# An antibody Fv against Geomicrobium FliK

The target is the flagellar hook-length control protein FliK from an unclassified Geomicrobium, possibly just one domain of it.

Target sequence: MLNYAFSVPRAGTITSISAYFSVTAALSLIGSSVTVNAQLFSSSTPNNTFTAIPGASVNLPPLTGVISLGQTLNNIVSGLSIPVTPQTRLLLVLSATSSGISLANVVEGYASAGISIS

The site centers on a stretch that runs from a strand through a loop into a short helix, roughly L94 to V107, flanked by the loop from A26 to S33.

Starting Fv: VH: QVQLVQSGGEVKKPGASVKVSCKASGYTFNNYGFSWVRQAPGQGLEWMGWIDLDIDETKYAQKVQGRVSMTIDTHTSTANMELRSLRSDDTAVYYCAKEYAIFFARGEADYRLVWGQGTTVTVSS VL: DVVMTQSPLSLPVTLGQPASISCRSSQSLVDEFGNQLLSWFQQRPGQSPRRLIYKASTRASGVPDRFSGSGSGTDFTLKISRVEAEDVGVYYCMQDVQEPPTFGGGTKVEIK

Here is the predicted structure of the unmutated complex.
Amino acid sequence: MLNYAFSVPRAGTITSISAYFSVTAALSLIGSSVTVNAQLFSSSTPNNTFTAIPGASVNLPPLTGVISLGQTLNNIVSGLSIPVTPQTRLLLVLSATSSGISLANVVEGYASAGISIS
Amino acid sequence: QVQLVQSGGEVKKPGASVKVSCKASGYTFNNYGFSWVRQAPGQGLEWMGWIDLDIDETKYAQKVQGRVSMTIDTHTSTANMELRSLRSDDTAVYYCAKEYAIFFARGEADYRLVWGQGTTVTVSS
Amino acid sequence: DVVMTQSPLSLPVTLGQPASISCRSSQSLVDEFGNQLLSWFQQRPGQSPRRLIYKASTRASGVPDRFSGSGSGTDFTLKISRVEAEDVGVYYCMQDVQEPPTFGGGTKVEIK
Repeated sequence: MLNYAFSVPRAGTITSISAYFSVTAALSLIGSSVTVNAQLFSSSTPNNTFTAIPGASVNLPPLTGVISLGQTLNNIVSGLSIPVTPQTRLLLVLSATSSGISLANVVEGYASAGISIS
Repeated sequence: QVQLVQSGGEVKKPGASVKVSCKASGYTFNNYGFSWVRQAPGQGLEWMGWIDLDIDETKYAQKVQGRVSMTIDTHTSTANMELRSLRSDDTAVYYCAKEYAIFFARGEADYRLVWGQGTTVTVSS
Repeated sequence: DVVMTQSPLSLPVTLGQPASISCRSSQSLVDEFGNQLLSWFQQRPGQSPRRLIYKASTRASGVPDRFSGSGSGTDFTLKISRVEAEDVGVYYCMQDVQEPPTFGGGTKVEIK
């Protein structure tokens, strides 16, 4: 995980988060949904301890029913105003949640995300 | 880390009702879905149902159909399960559970299943 | 409902030795896409269950590599290559190819 953090080279303001997911294995969800989320974490000291930045996240549209190979999801959240200092470390974590213990909710795919700093 | 913290144990008489709560904390997740599983003393695990507000679905095990209600309070991130008309064979530890995954940049995923600590419900005369 | 039958019901083992637990289902656990929808759970004394294996053979995060799952269709096996003291507990298989999800009756692993 820590190998995917990056260091901010100059002061700025985070204004948006964009996320993308593409399905690599087909499945049918049994009476439930899976929501993919991108959440931004920071380490302002900096160090190797990251804390979630409140409100710095974006949900992709929920996956339901039959999930097709190659299906894609994307979303963006804009209008963020999160200040960062030089050398703040940022980590963008993509996760999925579902409604329980069902193996049918284990969704496989490629996930990516990015942020805008002005 | 996601944590599920359940309400404390209860002792009830046959015919009464019990409500078990399960509060989620940690990551902010926008999937409002929980499963409920119970375990009678010295027995195995039994699925009771699940509720998923994101798709407006609630499903109950046939054995408890008609006696159980599952709800979620989205303001407090708390799932509730109510079991009515209690019988002695409803004596069990009741668990809530939720699955999540963390995706890495290379497409790998880290799937985790989180359980509450359990709530002991004892039904005795 | 899909019936899940585990054997043995009780498994006394010697520390450092292998252990093997069997699970048989009343019908195929292969879905229309070829996924094998079988999970293995561990419940240590006094604790909540913990998922060890999903999709028959994939280890969950944080599960030591001494645990492995195998099998297909209706016959599945959980193996512990070298039993450690913390492996004491009850192990359950579970299917979710059909609603409702159903569990096996459990296998109690104890140290001799």

Every structure and outcome here is a prediction, with no affinity experiment behind it. Binder residues carry VH or VL and are numbered sequentially along each chain; residues without a chain label belong to the target. Each candidate is built on the current lead and compared with it.

## The flanking loop and the helix

In the starting design, VH D54 of CDR-H2 only grazes S33 and T35. Is predicted binding gained or reduced with VH D54->N?

Gained, and this becomes the current lead. Asparagine brushes T35 and P62, while VH F29 picks up S95 and contacts with N59 and T64 lapse. Such light touches explain little, though a neutral amide may be easier to shield from water than a carboxylate.

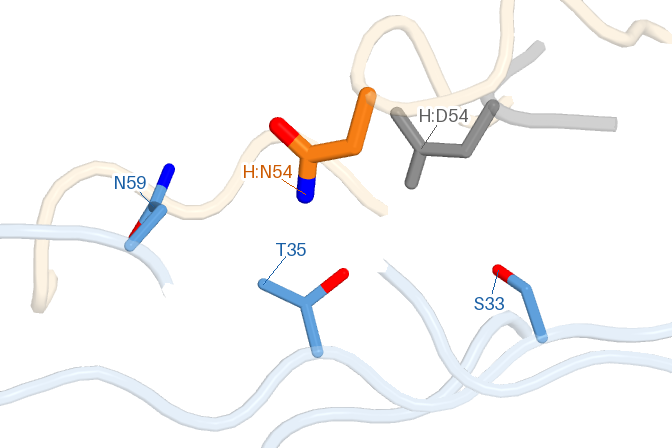
VH D54->N near target S33, T35 and N59, with the old side chain gray, the new one orange and target residues blue. In every panel, a dashed line is a polar contact in that particular model; the text counts only contacts that most of the models share.

VL F33 of CDR-L1 rests on A26, L27 and S28. Is modelled binding diminished in the VL F33->E variant?

Yes, diminished. The glutamate's position is uncertain, so no contacts can be assigned. A charged group is probably a poor replacement for a ring on this largely nonpolar patch.

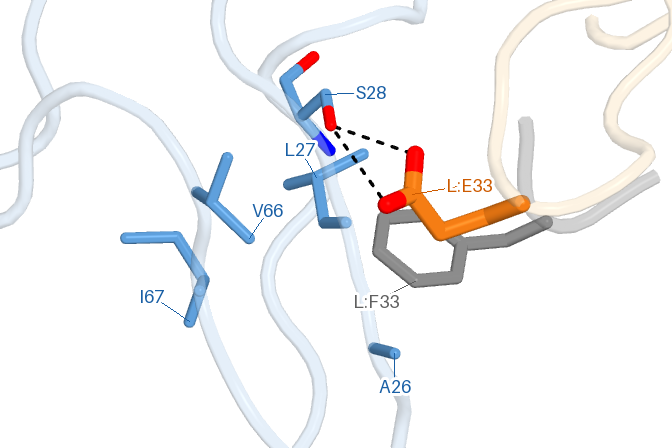
VL F33->E near target A26, L27 and S28.

VH F29 of CDR-H1 lies against N37, Q39 and S95, with a backbone hydrogen bond to N37. VH Y111 of CDR-H3 contacts V106 and bonds to the V107 backbone. Do VH F29->L and VH Y111->W do anything to predicted binding?

Yes, they strengthen it, and both carry forward. Leucine retains only a faint touch on S95. Tryptophan keeps the V107 bond and spreads across V34, A96, N105, V106 and V107. The broader ring is a plausible cause, but the pair is not separated.

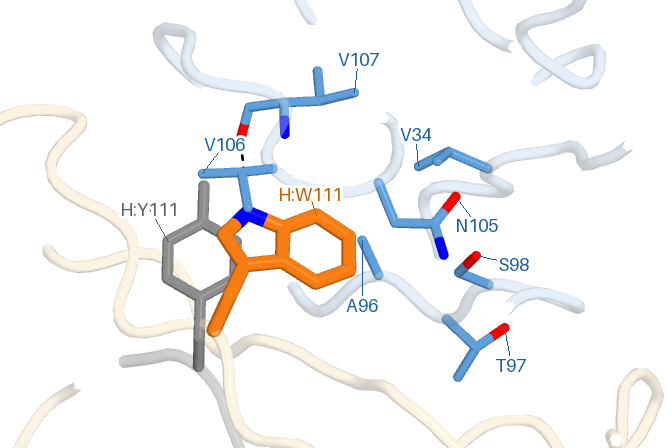
VH Y111->W among target V34, A96, N105, V106 and V107.

VH W50 of CDR-H2 covers G31, S32 and S99 and bonds to the G31 backbone. Does VH W50->Q hurt computed binding?

No, it helps, and the current lead adopts it. Glutamine keeps the hydrogen bond without the packing; VH K59 also bonds to G31, and VL F103 reaches I101. These glycine- and serine-rich loops may prefer a slim polar neighbor to a bulky ring.

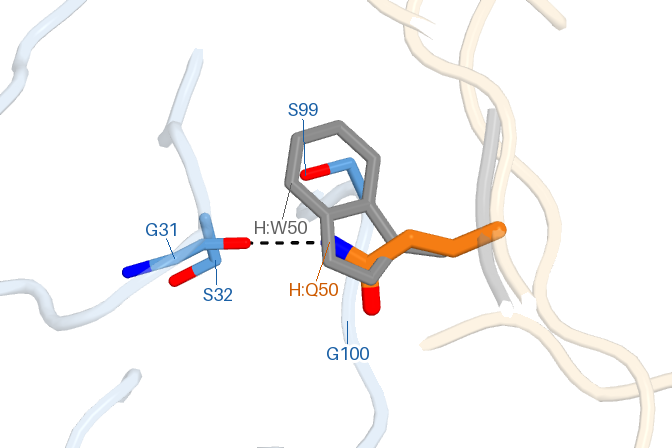
VH W50->Q beside target G31, S32 and S99.

## The central strand, loop and helix

VH T58 has no lasting target contact, VH A109 grazes V107, and VH W111 spans V34, A96, T97, V106 and V107. VL D96 of CDR-L3 bonds to S102 and lies against L103. What is the predicted consequence of combining VH T58->A, VH A109->P, VH W111->Y and VL D96->H?

Reduced binding. The alanine and proline hold no target contact, tyrosine packs only against V107, and histidine stays by S102 and L103 without the hydrogen bond. Either the smaller ring or the lost bond could contribute.

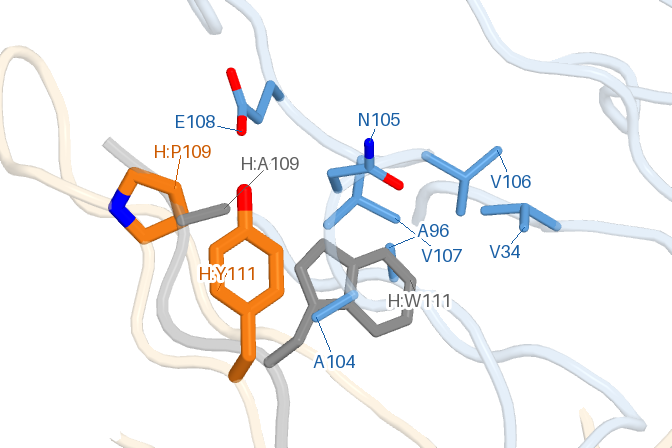
VH W111->Y and VH A109->P near target V34, A96, V106 and V107.

VH F104 sits on M1 and VL Q36 has no steady partner, while VH A109 still grazes V107 and VL D96 still meets S102 and L103. Is predicted binding gained or reduced with VH F104->D, VH A109->P, VL Q36->N and VL D96->N?

Gained, by a wide margin, and all four enter the current lead. VL N96 bonds to the I101 backbone, VH P109 skims V107 and G109, and the other two make no lasting contact. VH G107 now pairs backbone to backbone with A111, and VH E108 meets Y110. CDR-H3 may have settled better along this strand, but no single substitution can take the credit; the same proline was in the previous candidate.

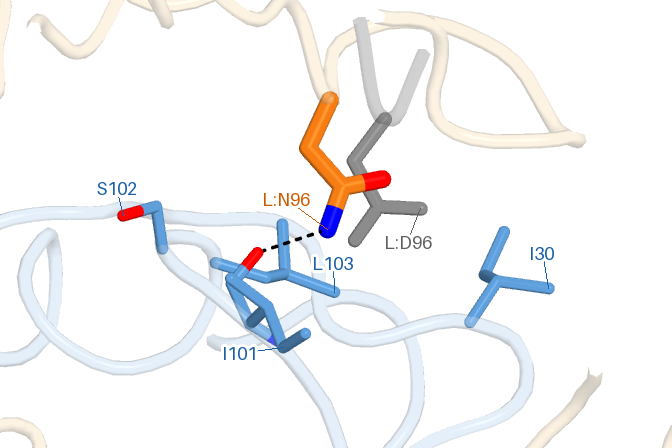
VL D96->N beside target I101, S102 and L103.

VH Q50 now lies against S99, and VH D104 has no stable partner. Is modelled binding diminished with VH Q50->W and VH D104->Y?

Yes, greatly. Tryptophan contacts G31, tyrosine scarcely reaches M1 and L2, and VL K55 loses its packing against V106. This agrees with the earlier preference for glutamine, although the tyrosine may share the blame.

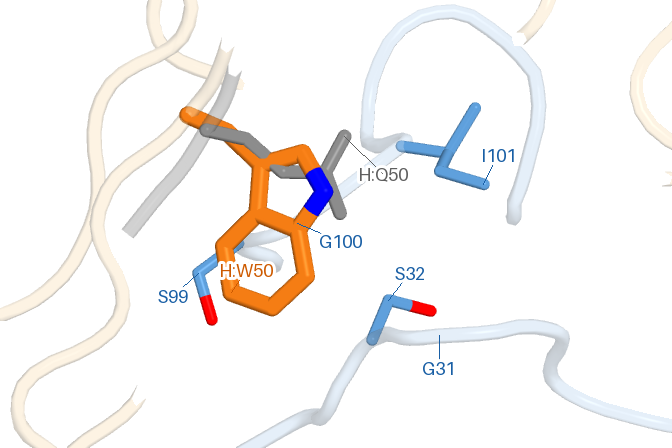
VH Q50->W near target G31, S32 and S99.

VH N30 makes a backbone hydrogen bond to T97, and VH G107 pairs with the A111 backbone. Do VH N30->F and VH G107->R do anything to predicted binding?

Yes, they weaken it. Phenylalanine settles on S95 and T97, but arginine holds no contact and the A111 pairing disappears. VH E108 also comes close to the target's like-charged E108. Glycine may permit a backbone shape that arginine disfavors, though either substitution could be responsible.

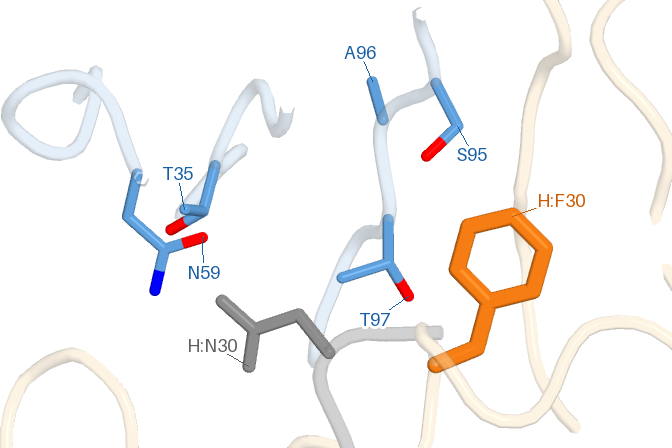
VH N30->F near target S95 and T97.

VH F103 nestles among F21, V36, L94, S95, A96 and A111, pairing with the L94 backbone. Does VH F103->W hurt computed binding?

Yes, it hurts. Tryptophan keeps most of these contacts and bonds to the G109 backbone, but loses V36. VH G107 and VH E108 also release A111 and Y110. The larger ring seems to fit only at the expense of the rest of the loop.

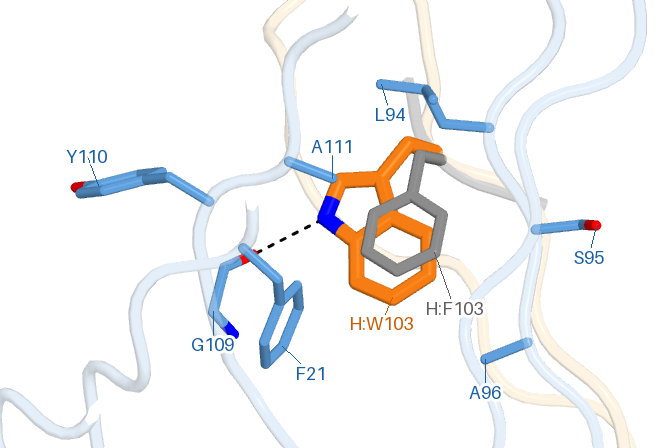
VH F103->W among target F21, L94, A96, G109 and A111.

VL L37 lightly touches L103 and V106. What is the predicted consequence of VL L37->D?

Reduced binding. Aspartate holds no target contact, and a new bond from VH N54 to S33 does not compensate. A charge beside these two greasy side chains is probably unwelcome.

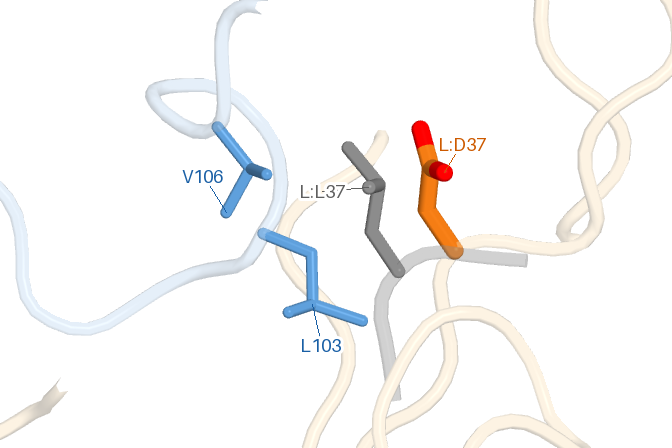
VL L37->D near target L103 and V106.

## The rim and the CDR-H3 contacts

Neither VH D110 nor VL L29 has a steady target contact. Is predicted binding gained or reduced with VH D110->V and VL L29->V?

Gained, and both join the current lead. Neither valine engages the target, so the contacts leave this result unexplained.

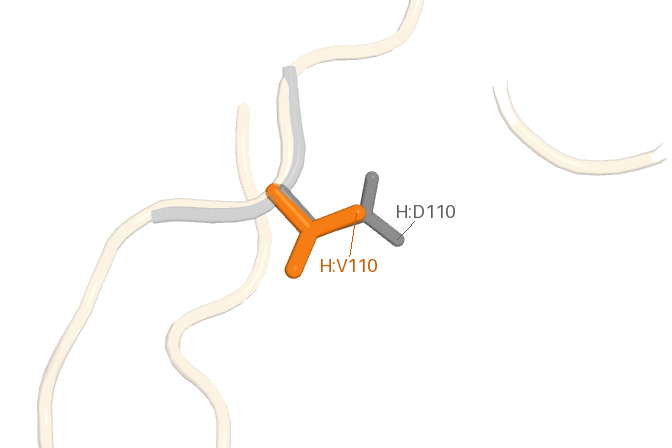
VH D110->V, with no target residue close enough to be drawn.

VH Y100 lies against T97, and VL F33 covers A26, L27 and S28. Is modelled binding diminished with VH Y100->K and VL F33->L?

Yes, diminished. Lysine still meets T97, while leucine keeps A26 and L27 but misses S28. Hydrogen bonds from VH E99 and VL R51 to S102 also vanish. Flat aromatic faces may serve these spots better, though the two effects are entangled.

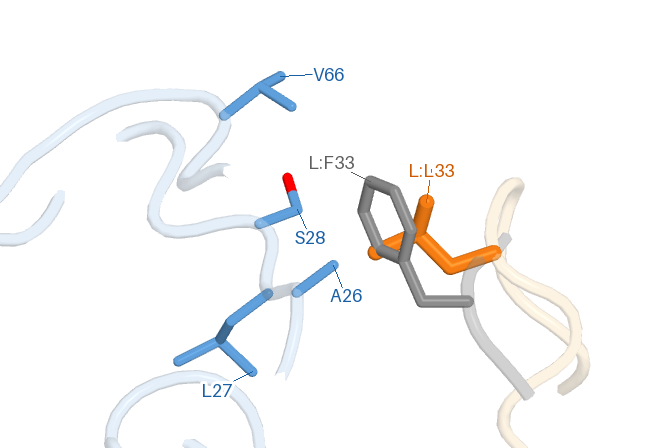
VL F33->L near target A26, L27 and S28.

VH W111 now contacts V34, A104 and N105 and bonds to V107, while VL N96 bonds to the I101 backbone. Do VH W111->Y and VL N96->H do anything to predicted binding?

Yes, they weaken it sharply. Tyrosine keeps only the V107 bond, histidine trades the I101 bond for contact with S102, and VH G107 loses A111. Two anchors appear to loosen at once.

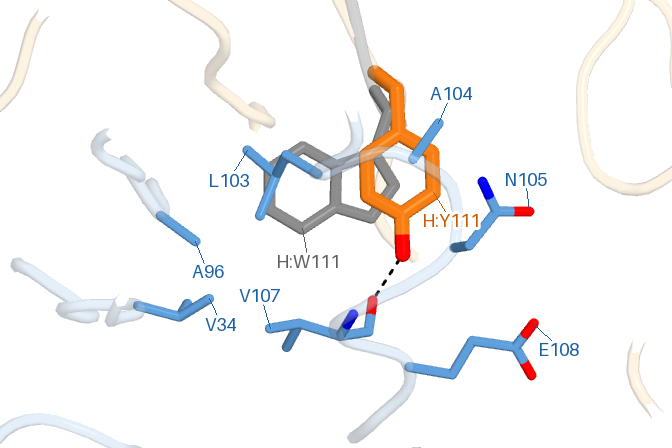
VH W111->Y near target V34, A104, N105 and V107.

In the current lead, VH N30 hydrogen-bonds to N59. Does VH N30->S hurt computed binding?

No, it is essentially unchanged, and the current lead keeps asparagine. Serine merely brushes T97, which suggests that the N59 bond is worth little.

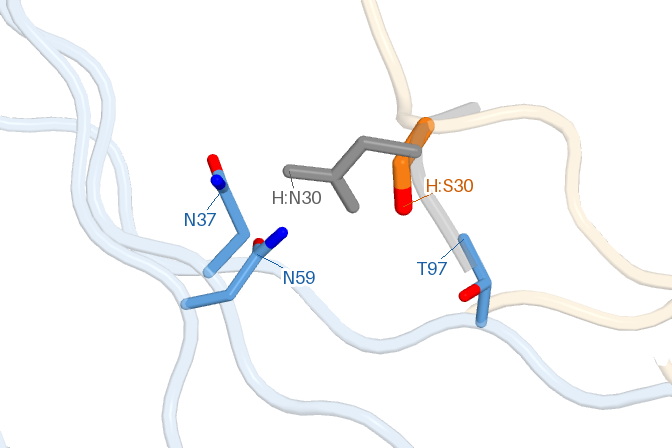
VH N30->S near target N59 and T97.

VH N54 bonds to T35 and rests on P62, while VH W111 holds V34, A104, N105 and V107. What is the predicted consequence of VH N54->D with VH W111->Y?

Greatly reduced binding. Aspartate keeps both contacts, whereas tyrosine again retains only the V107 bond. Every return to tyrosine sheds packing and fares worse, which implicates the ring. It never changes alone, however, and aspartate was already the poorer choice at VH 54.

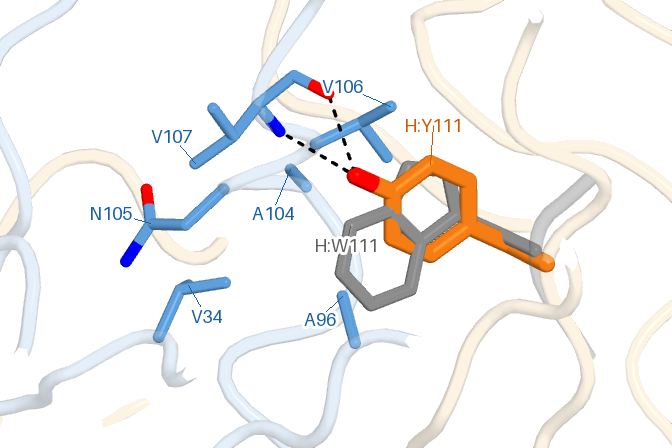
VH W111->Y beside target V34, A104, N105 and V107.

VH A101 pairs with the A96 backbone, and VH I102 grazes M1, L94 and S95. VL F33 covers A26 to S28, and VL K55 contacts V106 and forms a salt bridge with E108. Is predicted binding gained or reduced with VH A101->F, VH I102->F, VL F33->G and VL K55->R?

Reduced, severely. VH F101 keeps the pairing and adds packing against A96, VH F102 only skims the strand, and arginine preserves the salt bridge while bonding to the N105 backbone. But glycine abandons the flanking loop, and VH F103 loses V36, S95 and its bond to L94. Crowding along the strand and the missing light-chain ring are both plausible causes.

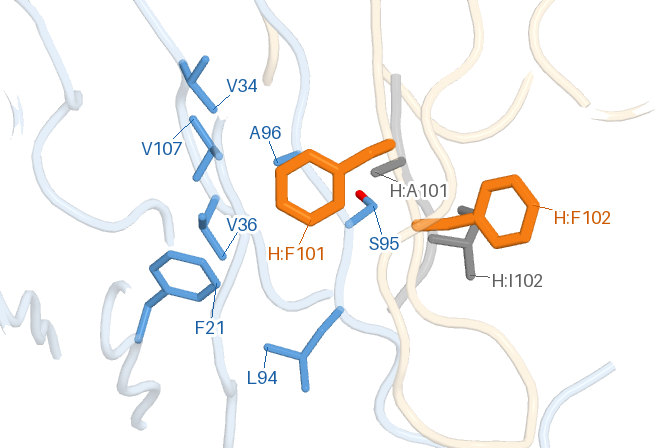
VH A101->F and VH I102->F near target L94, S95 and A96.

VH T28 of CDR-H1 has no lasting target contact. Is modelled binding diminished in the VH T28->I variant?

No, it is about the same, and the current lead stands. Isoleucine finds no partner either, and a new backbone bond from VH N30 to T97 brings no evident benefit.

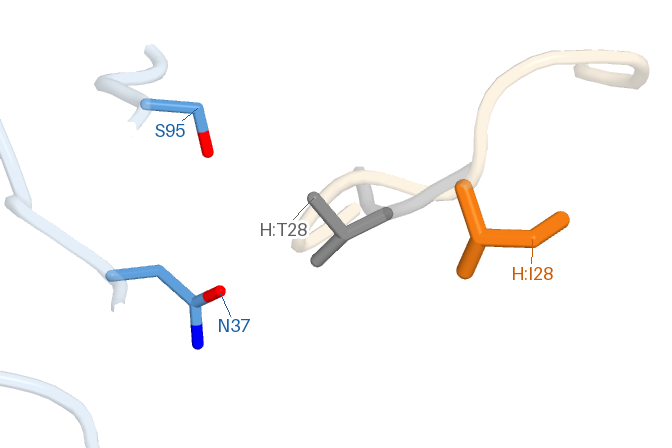
VH T28->I near target N37 and S95.

## What the target wants

The best design is the one completed by VH D110->V and VL L29->V. It also carries VH F29->L, W50->Q, D54->N, F104->D, A109->P and Y111->W, with VL Q36->N and D96->N. Its interface is modelled with confidence, and it is predicted to bind far better than the start.

Final Fv: VH: QVQLVQSGGEVKKPGASVKVSCKASGYTLNNYGFSWVRQAPGQGLEWMGQIDLNIDETKYAQKVQGRVSMTIDTHTSTANMELRSLRSDDTAVYYCAKEYAIFDARGEPVWRLVWGQGTTVTVSS VL: DVVMTQSPLSLPVTLGQPASISCRSSQSVVDEFGNNLLSWFQQRPGQSPRRLIYKASTRASGVPDRFSGSGSGTDFTLKISRVEAEDVGVYYCMQNVQEPPTFGGGTKVEIK

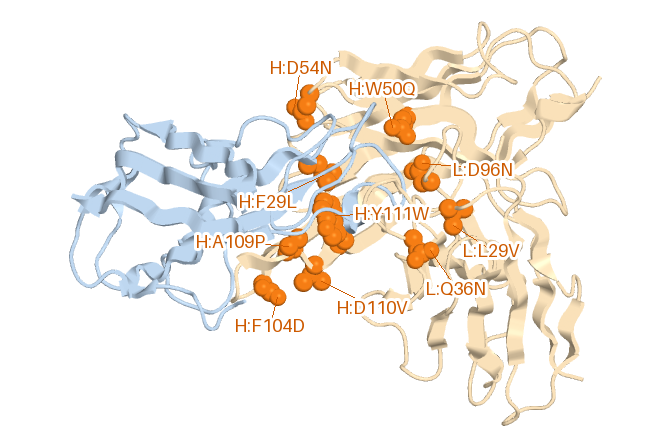
The whole final complex, with the target pale blue, the binder pale orange and side chains that differ from the start as orange spheres.

The predictions favor a CDR-H3 that pairs with the target's backbone, through VH E99, A101, F103 and G107 to S98, A96, L94 and A111. They favor phenylalanine at VH 103 for the pocket by F21 and V36 and, on evidence from combined substitutions, tryptophan at VH 111 beside the helix and glycine at VH 107.

Around that core, neutral amides are preferred at VH 50 and VH 54, and probably at VL 96, facing the I101 backbone. The nonpolar patches suit an aromatic ring at VL 33 and leucine at VL 37, while VL K55 supplies a salt bridge to E108. VH 28 and VH 30 tolerate modest changes.

The predictions argue against acidic side chains at VL 33, VL 37 and VH 54, and against tryptophan at VH 50 or VH 103. Less certainly, they disfavor histidine at VL 96 and extra bulk at VH 101 and VH 102, where the binder runs close along the target's strand.